A binder for this site has to cover exposed greasy side chains on a helix while accommodating the acids, histidines and arginines around them. The target is a DUF7344 domain-containing protein from Halopiger, and the binder is a nanobody, numbered sequentially along its chain. All structures and binding effects here are computed by a model, not measured.

Target sequence: MGDANRLRRDELHRIAANERRRAIVATIRDRGAVTVDELVATVAEREPQPTTSGSIDRRTAIEVELLHVHIPMLRAAGVVDFDPTQRKVTPGKHLERVDELLSEEYALASP

Starting nanobody: QVQLQESGGGLVQPGGSLRLSCIASGRVDRLEFIGWFRQVPGKERTFVSGIFIASGRTYYVNSVKGRFTISRDRAKNTVYLQMNSLKPEDTAVYYCAALEEITGTPYWGQGTQVTVSS

Backbone model:
Amino acid sequence: MGDANRLRRDELHRIAANERRRAIVATIRDRGAVTVDELVATVAEREPQPTTSGSIDRRTAIEVELLHVHIPMLRAAGVVDFDPTQRKVTPGKHLERVDELLSEEYALASP
Amino acid sequence: QVQLQESGGGLVQPGGSLRLSCIASGRVDRLEFIGWFRQVPGKERTFVSGIFIASGRTYYVNSVKGRFTISRDRAKNTVYLQMNSLKPEDTAVYYCAALEEITGTPYWGQGTQVTVSS
């Protein structure tokens, strides 16, 4: 049981390797439970975006990635929980630990 | 509830073309999105292109714009990815992916290998 509660080093590296997953963790830390739509908006605002007509398509691509890749990965690592009926993401048991570790990497890697 | 089956992968030289197909079956009337991801060994799956079912609107990641074209045959519940001007960095397993409307439940196909090599 103790080993099942540990966040593995390779899981942390995978979580940290993607800017959108880092943004999700920070958003959940700051706001608690959020909807997928709210996460999409927050992630989109953090990213550089041309002023062209592609911004709606980019938000939709973010949503598709969140639902297929990021939320499942964070859920499997115990970082978030997901309610598919309400499309709501909530803090998981490892959120605070992962946030602490990511904050240390953010400080070293760049603004 | 939904099954996705890819086909059309293979080995091609740089500059070549392939057309991937994804046939959706089951409760396909509840899908809001269908499209493609790809995965290079040792890396995570990343979004490539997709279609929103109600609007017909398409999206492409920047690295494939102008080279890949996604299209849909509604009568056959099939989505196609025409991949032109292929590069070695396009080498990956390509997965069909779909989202159920309302719940956002994701579905995946089994994948089809695309290899771009001389």
């Amino acid at each position: 049981m103790g080993d099942a509660n540990r966040l593995r080093r390779d899981e942390l590296h995978r979580i940290a390797a993607n800017e959108r997953r880092r943004a999700i963790v920070a958003t959940i830390r700051d706001r608690g439970a959020v909807t997928v739509d709210e996460l999409v908006a927050t992630v989109a605002e953090r990213e550089p975006q041309p002023t062209t007509s592609g911004s709606i398509d980019r938000r939709t691509a973010i949503e598709v990635e969140l639902l297929h890749v990021h939320i499942p990965m964070l859920r499997a690592a115990g970082v978030v929980d997901f309610d598919p009926t309400q499309r709501k993401v909530t803090p998981g048991k490892h959120l605070e630990r992962v946030d602490e570790l990511l904050s240390e990497e953010y400080a070293l890697a760049s603004p | 509830q939904v099954q996705l089956q890819e086909s059309g992968g293979g080995l091609v030289q740089p500059g070549g073309s392939l057309r991937l197909s994804c046939i959706a079956s089951g409760r396909v009337d509840r899908l809001e999105f269908i499209g493609w991801f790809r995965q290079v060994p040792g890396k995570e799956r990343t979004f490539v292109s997709g279609i929103f079912i109600a609007s017909g609107r398409t999206y492409y990641v920047n690295s494939v714009k102008g080279r890949f074209t996604i299209s849909r045959d509604r009568a056959k519940n099939t989505v196609y990815l025409q991949m032109n001007s292929l590069k070695p960095e396009d080498t990956a397993v390509y997965y069909c992916a779909a989202l159920e409307e309302i719940t956002g439940t994701p579905y995946w196909g089994q994948g089809t290998q695309v290899t771009v090599s001389s």

At the start, the nanobody's framework residues Phe37, Phe47 and Trp108 lie along the target helix bearing Val64, Glu65, His68 and Val69. Its CDR3 gathers around target His68, and its CDR1 Glu32 sits near the like charge of target Glu63. Each step modifies the current lead, initially this design, and is compared with it.

The first step pairs L99I and T103I in CDR3. Leu99 rests on target Val64, Leu67 and His68, while Thr103 grazes target Pro84 and Arg87. Predicted binding is greatly reduced, with no reliable pose. Branching nearer the backbone may fit poorly at 99, though either substitution could be responsible.

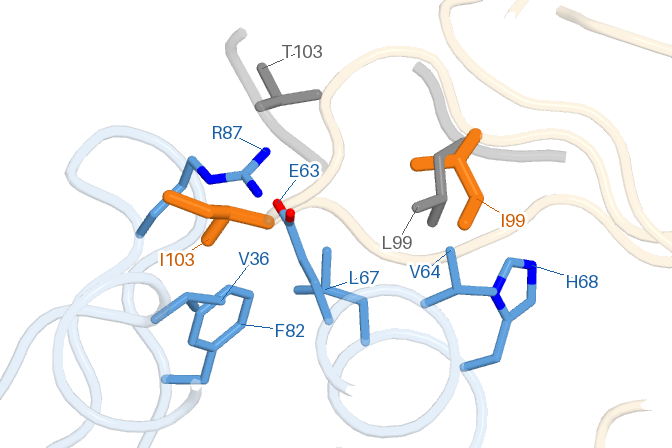
L99I and T103I overlaid on the lead's pose near target Val64, Leu67, His68 and Arg87, with old side chains gray, new ones orange and target residues blue. These views use one predicted model apiece and draw its polar contacts as dashes; a bond that most other predictions lack is treated as absent in the text.

T103W and G104Q enlarge two CDR3 residues that only brush the target, Thr103 at Pro84 and Arg87, and Gly104 at Leu67 and Arg87. The variant scores far below the lead and cannot be placed with confidence. The loop may lack room for this much added bulk.

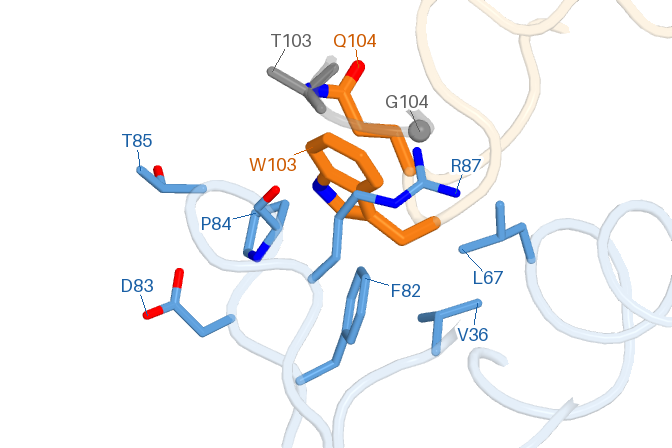
T103W and G104Q overlaid on the lead's pose near target Leu67, Phe82, Pro84 and Arg87.

Next come I102V, G104L and P106A, all in CDR3. Ile102 and Gly104 make only glancing contacts around target Arg87, and Pro106 lies against target His68. Predicted binding is greatly improved, and this becomes the current lead. Leu104 nestles against target Phe82, Pro84 and Arg87, Val102 stays peripheral, and Ala106 still meets His68. Binder Lys65 gains a salt bridge to target Asp57, and binder Glu32 now pairs with Arg87. Covering a hydrophobic patch with leucine is a plausible cause, but its share is not isolated.

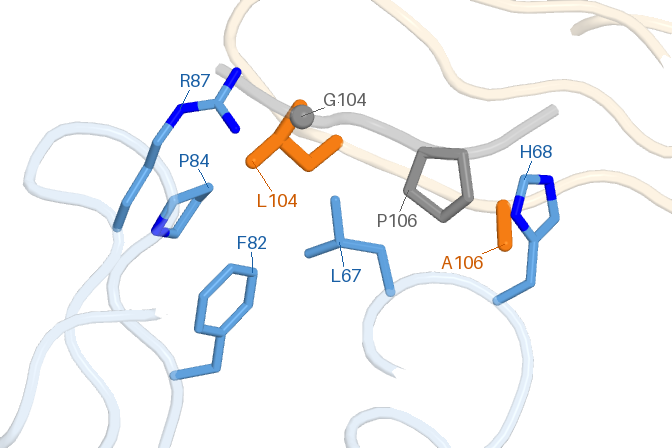
G104L and P106A beside target Leu67, His68, Phe82, Pro84 and Arg87.

F33L and L99F exchange two hydrophobic side chains. CDR1 Phe33 covers target Val64 and His68, and Leu99 meets target Leu67 and His68. The swap scores well below the lead and leaves the pose uncertain. Since overall composition is conserved, shape probably matters here beyond greasiness.

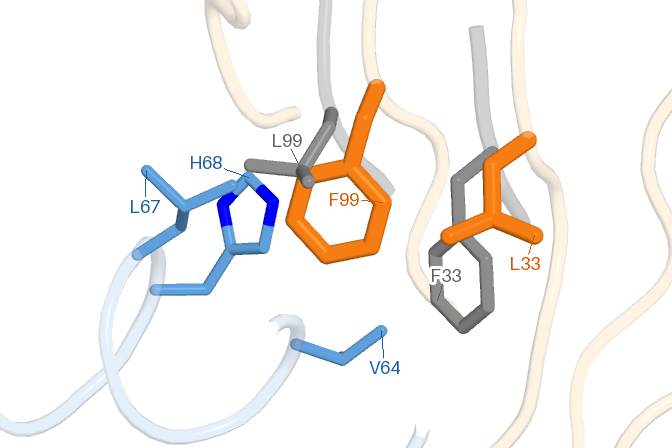
F33L and L99F beside target Val64, Leu67 and His68.

V102M, L104W and Y107N act on CDR3, where Val102 skims target Pro84 and Thr85, Leu104 fills the Phe82 patch, and Tyr107 just reaches target His68. The result is a large drop in predicted binding. Trp104 trades Phe82 for Leu67, Met102 stays marginal, and Asn107 has no lasting contact. The binder also loses Glu32's salt bridge, Phe52's contact with target Val64 and Ala98's backbone hydrogen bond to His68. An oversized indole may displace the loop, or the loop may need Tyr107.

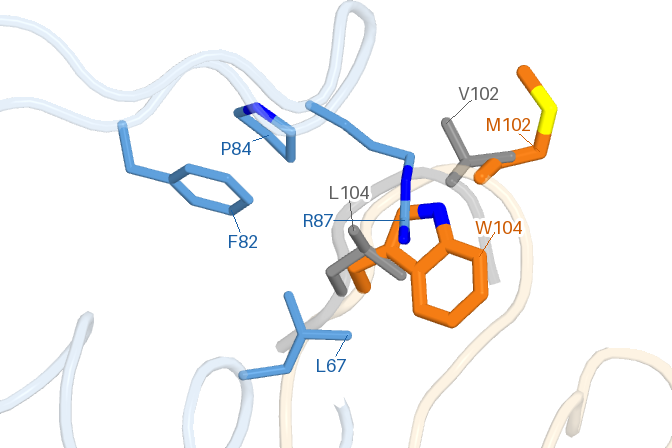
L104W and V102M beside target Leu67, Phe82, Pro84 and Arg87.

E32I replaces the acid paired with target Arg87, and L104G removes the side chain lying on target Phe82, Pro84 and Arg87. This design scores far below the lead, without a dependable pose. Giving up both holds on Arg87 at once is a likely reason.

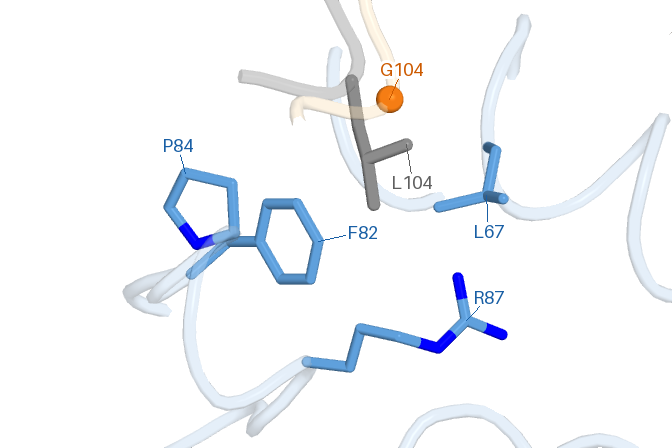
L104G beside target Leu67, Phe82, Pro84 and Arg87.

V102T makes a residue at the edge of target Pro84 and Thr85 polar, while L104A shortens the leucine on the neighboring patch. Predicted binding falls sharply, and no convincing complex forms. Alanine is probably too short to span the patch, although threonine may contribute.

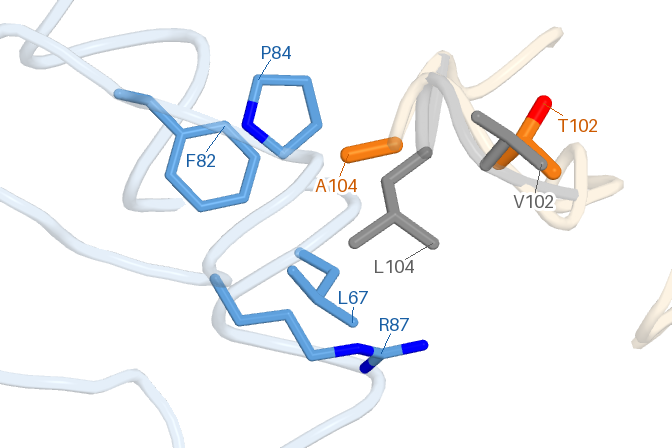
L104A and V102T overlaid on the lead's pose near target Phe82, Pro84 and Arg87.

F52Y adds a hydroxyl to the CDR2 ring resting on target Thr60 and Val64, and Y107D puts an acid where tyrosine grazes target His68. The pair scores far below the lead. The pose shifts and neither new residue keeps steady contact. Binder Glu32, Phe37 and Ala98 lose their links to target Arg87, Glu65 and His68, respectively. Two of these losses also accompany Y107N, hinting that Tyr107 supports the loop.

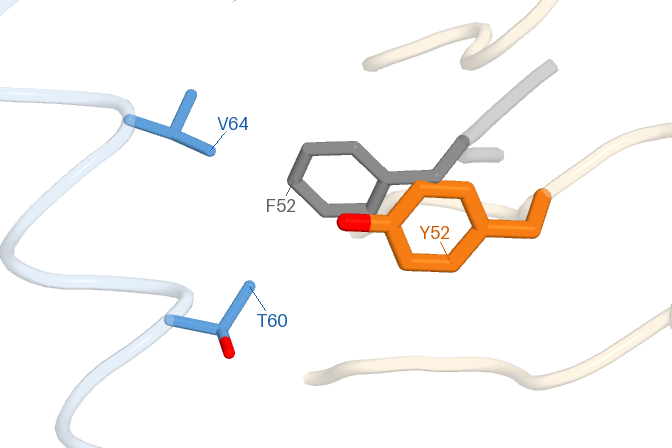
F52Y beside target Thr60 and Val64.

F33Y and L99A alter the residues flanking target His68, with Phe33 also touching target Val64 and Leu99 touching target Leu67. Predicted binding is much reduced, and the placement becomes unreliable. Alanine may leave a gap over Leu67 that the added hydroxyl cannot make up for.

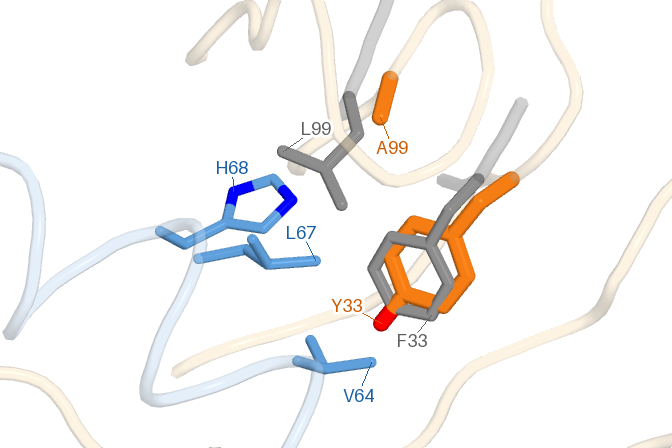
F33Y and L99A beside target Val64, Leu67 and His68.

The following step combines F33Y and L99A, at those same helix contacts, with E32L, which removes the salt-bridge partner of target Arg87. It too scores far below the lead, with no trustworthy pose. The added leucine offers no rescue, and its own cost cannot be separated.

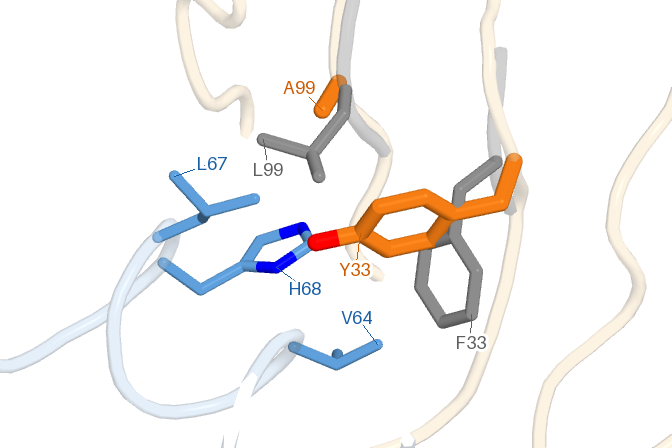
F33Y and L99A overlaid on the lead's pose near target Val64, Leu67 and His68.

F33Y now comes with A98S and V102P. Phe33 lies on target Val64 and His68, Ala98's backbone hydrogen-bonds to His68, and Val102 brushes target Pro84 and Thr85. Predicted binding is reduced. Tyr33 keeps its packing and adds a hydrogen bond to His68, but Ser98 loses the backbone bond and Pro102 only skims Pro84. Binder Glu32's salt bridge and binder Phe52's Val64 contact also go, so the new bond seems not to repay the losses. That a pose survives with Tyr33 casts suspicion on L99A in the two preceding steps.

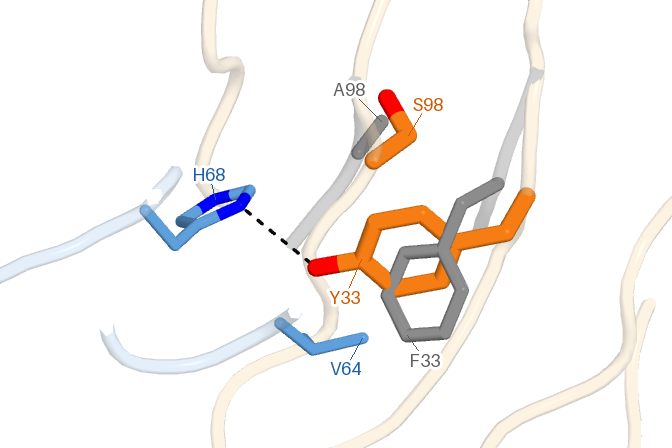
F33Y and A98S beside target Val64 and His68.

Y59R, T103D and L104D introduce charges. CDR2 Tyr59 leans on target Asp57 and Thr60, Thr103 grazes target Pro84, and Leu104 covers the Phe82 patch. The variant lands far below the lead and has no credible pose. Although the charges look complementary to Asp57 and Arg87, they probably cannot replace the lost packing.

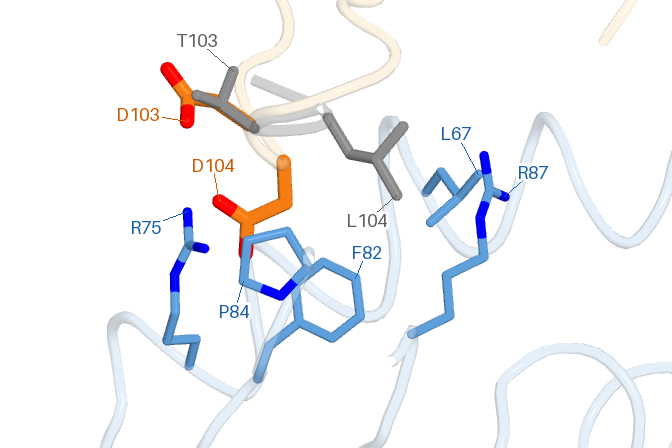
L104D and T103D overlaid on the lead's pose near target Arg75, Phe82, Pro84 and Arg87.

E32D shortens the acid that reaches target Arg87, and A98L enlarges the residue whose backbone bonds to target His68. The design scores below the lead. Asp32 has no steady partner, and Leu98 only grazes His68. Binder Glu101 takes over Arg87, binder Leu104 slides from Pro84 and Arg87 toward target Ile71 and Pro72, and binder Phe37 leaves target Glu65. Aspartate may be too short to maintain the earlier arrangement.

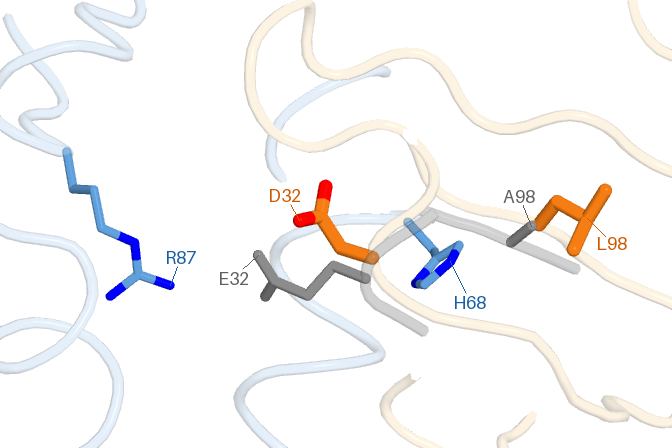
A98L and E32D beside target His68 and Arg87.

A98L, again at the backbone contact with target His68, is paired with L104F on the patch of target Phe82, Pro84 and Arg87. Predicted binding is strongly reduced. Leu98 keeps the hydrogen bond this time, but Phe104 trades Pro84 for Leu67, and binder Glu32 loses Arg87. The resemblance to Trp104 suggests that aromatic rings fit awkwardly here, though Leu98 may share the blame.

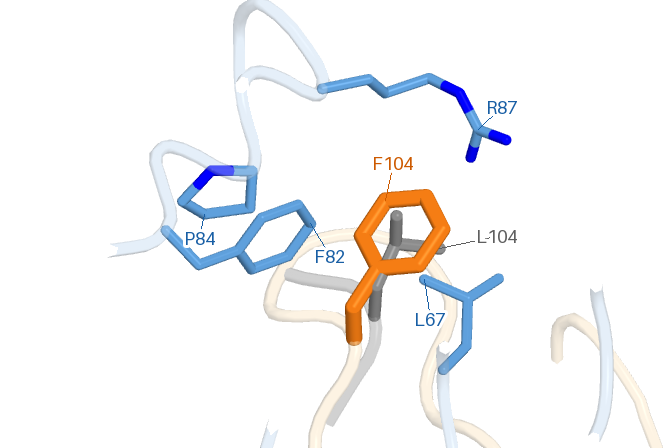
L104F beside target Leu67, Phe82, Pro84 and Arg87.

Y59F strips the hydroxyl from the ring on target Asp57 and Thr60, while L99A trims the contact with target Leu67 and His68. The combination scores far below the lead, and its pose is unresolved. Every variant with Ala99 has behaved this way, so little can be concluded about Phe59.

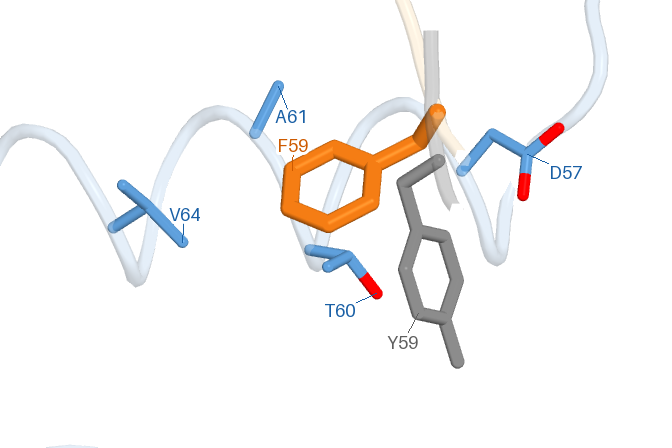
Y59F beside target Asp57, Thr60, Ala61 and Val64.

E101R and T105D change two CDR3 residues that have no steady contact with the target. Predicted binding is improved, and both are carried into the current lead. Neither Arg101 nor Asp105 gains a lasting partner, so the contacts do not explain the result. Loop conformation or longer-range electrostatics could be involved.

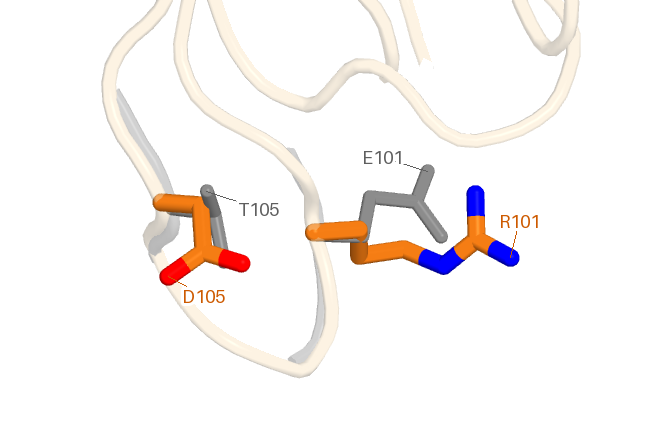
E101R and T105D, with no target residue close enough to be drawn.

L99H and L104Q put polar side chains in place of the leucines on target Leu67 and His68 and on the Phe82 patch. Predicted binding is essentially unchanged, and the lead stays. His99 retains His68 but not Leu67, and binder Ala97 loses its His68 contact. Gln104 still lies on target Phe82 and Pro84 and hydrogen-bonds to target Arg87, which may offset those losses. Its tolerance here points toward Trp103 as the earlier problem with G104Q, although the surrounding loop differs.

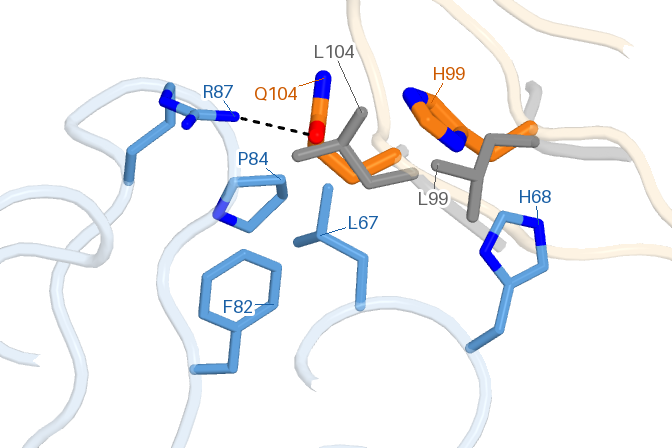
L99H and L104Q beside target Leu67, His68, Phe82, Pro84 and Arg87.

F52Y, at the ring on target Thr60 and Val64, is joined by A106P, which restores the original proline where alanine meets target His68. This design scores above the lead and replaces it. Pro106 contacts both His68 and target Pro72, and binder Tyr60 gains a backbone hydrogen bond to target Asp57. Tyr52 only brushes target Thr60, Glu63 and Val64. Proline may help by adding surface and stiffening the loop, but the two effects are not separated. Tyr52's acceptability here makes Y107D the likelier culprit in their earlier pairing.

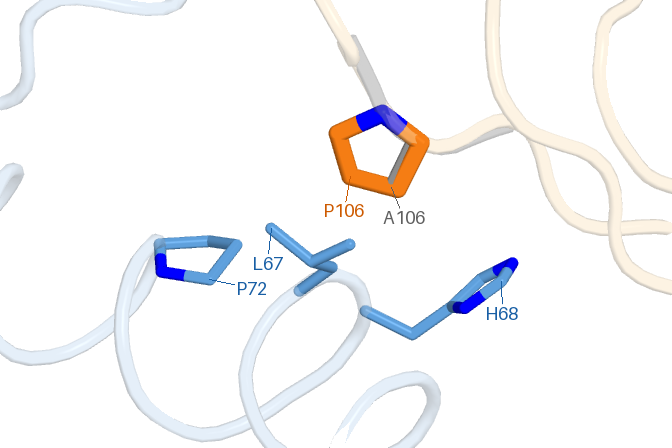
A106P beside target Leu67, His68 and Pro72.

This is the best design overall, with a confidently modelled interface and predicted binding far above the start. It carries F52Y, E101R, I102V, G104L and T105D.

Final nanobody: QVQLQESGGGLVQPGGSLRLSCIASGRVDRLEFIGWFRQVPGKERTFVSGIYIASGRTYYVNSVKGRFTISRDRAKNTVYLQMNSLKPEDTAVYYCAALERVTLDPYWGQGTQVTVSS

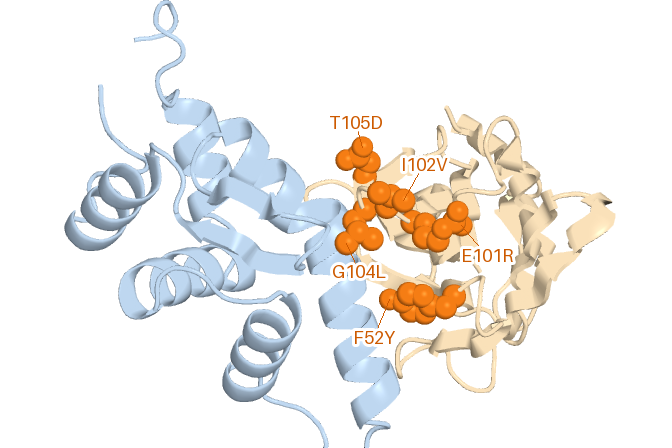
The final complex, with the target pale blue, the binder pale orange and side chains that differ from the start as orange spheres.

The predictions favor a binder that covers target Val64 and surrounds target His68, using aromatic residues at 33, 37, 47 and 108, the backbone of Ala98, leucine at 99 and proline at 106. Histidine at 99 is tolerated alongside Gln104. The target's Phe82, Pro84 and Arg87 patch appears to suit a medium-sized, uncharged side chain at binder position 104, either leucine or glutamine. Around the rim, the favored design pairs binder Glu32 with target Arg87, Glu44 with target Arg21, and Tyr59, Tyr60 and Lys65 with target Asp57. It also keeps Arg101 and Asp105, despite their lack of steady contacts.

The predictions disfavor tiny, aromatic or acidic residues at binder position 104, alanine, isoleucine or phenylalanine at 99, and the tested replacements of Glu32, Ala98, Thr103 and Tyr107. Because every substitution is made in combination, these are patterns across variants, and the effect of any single residue remains an inference.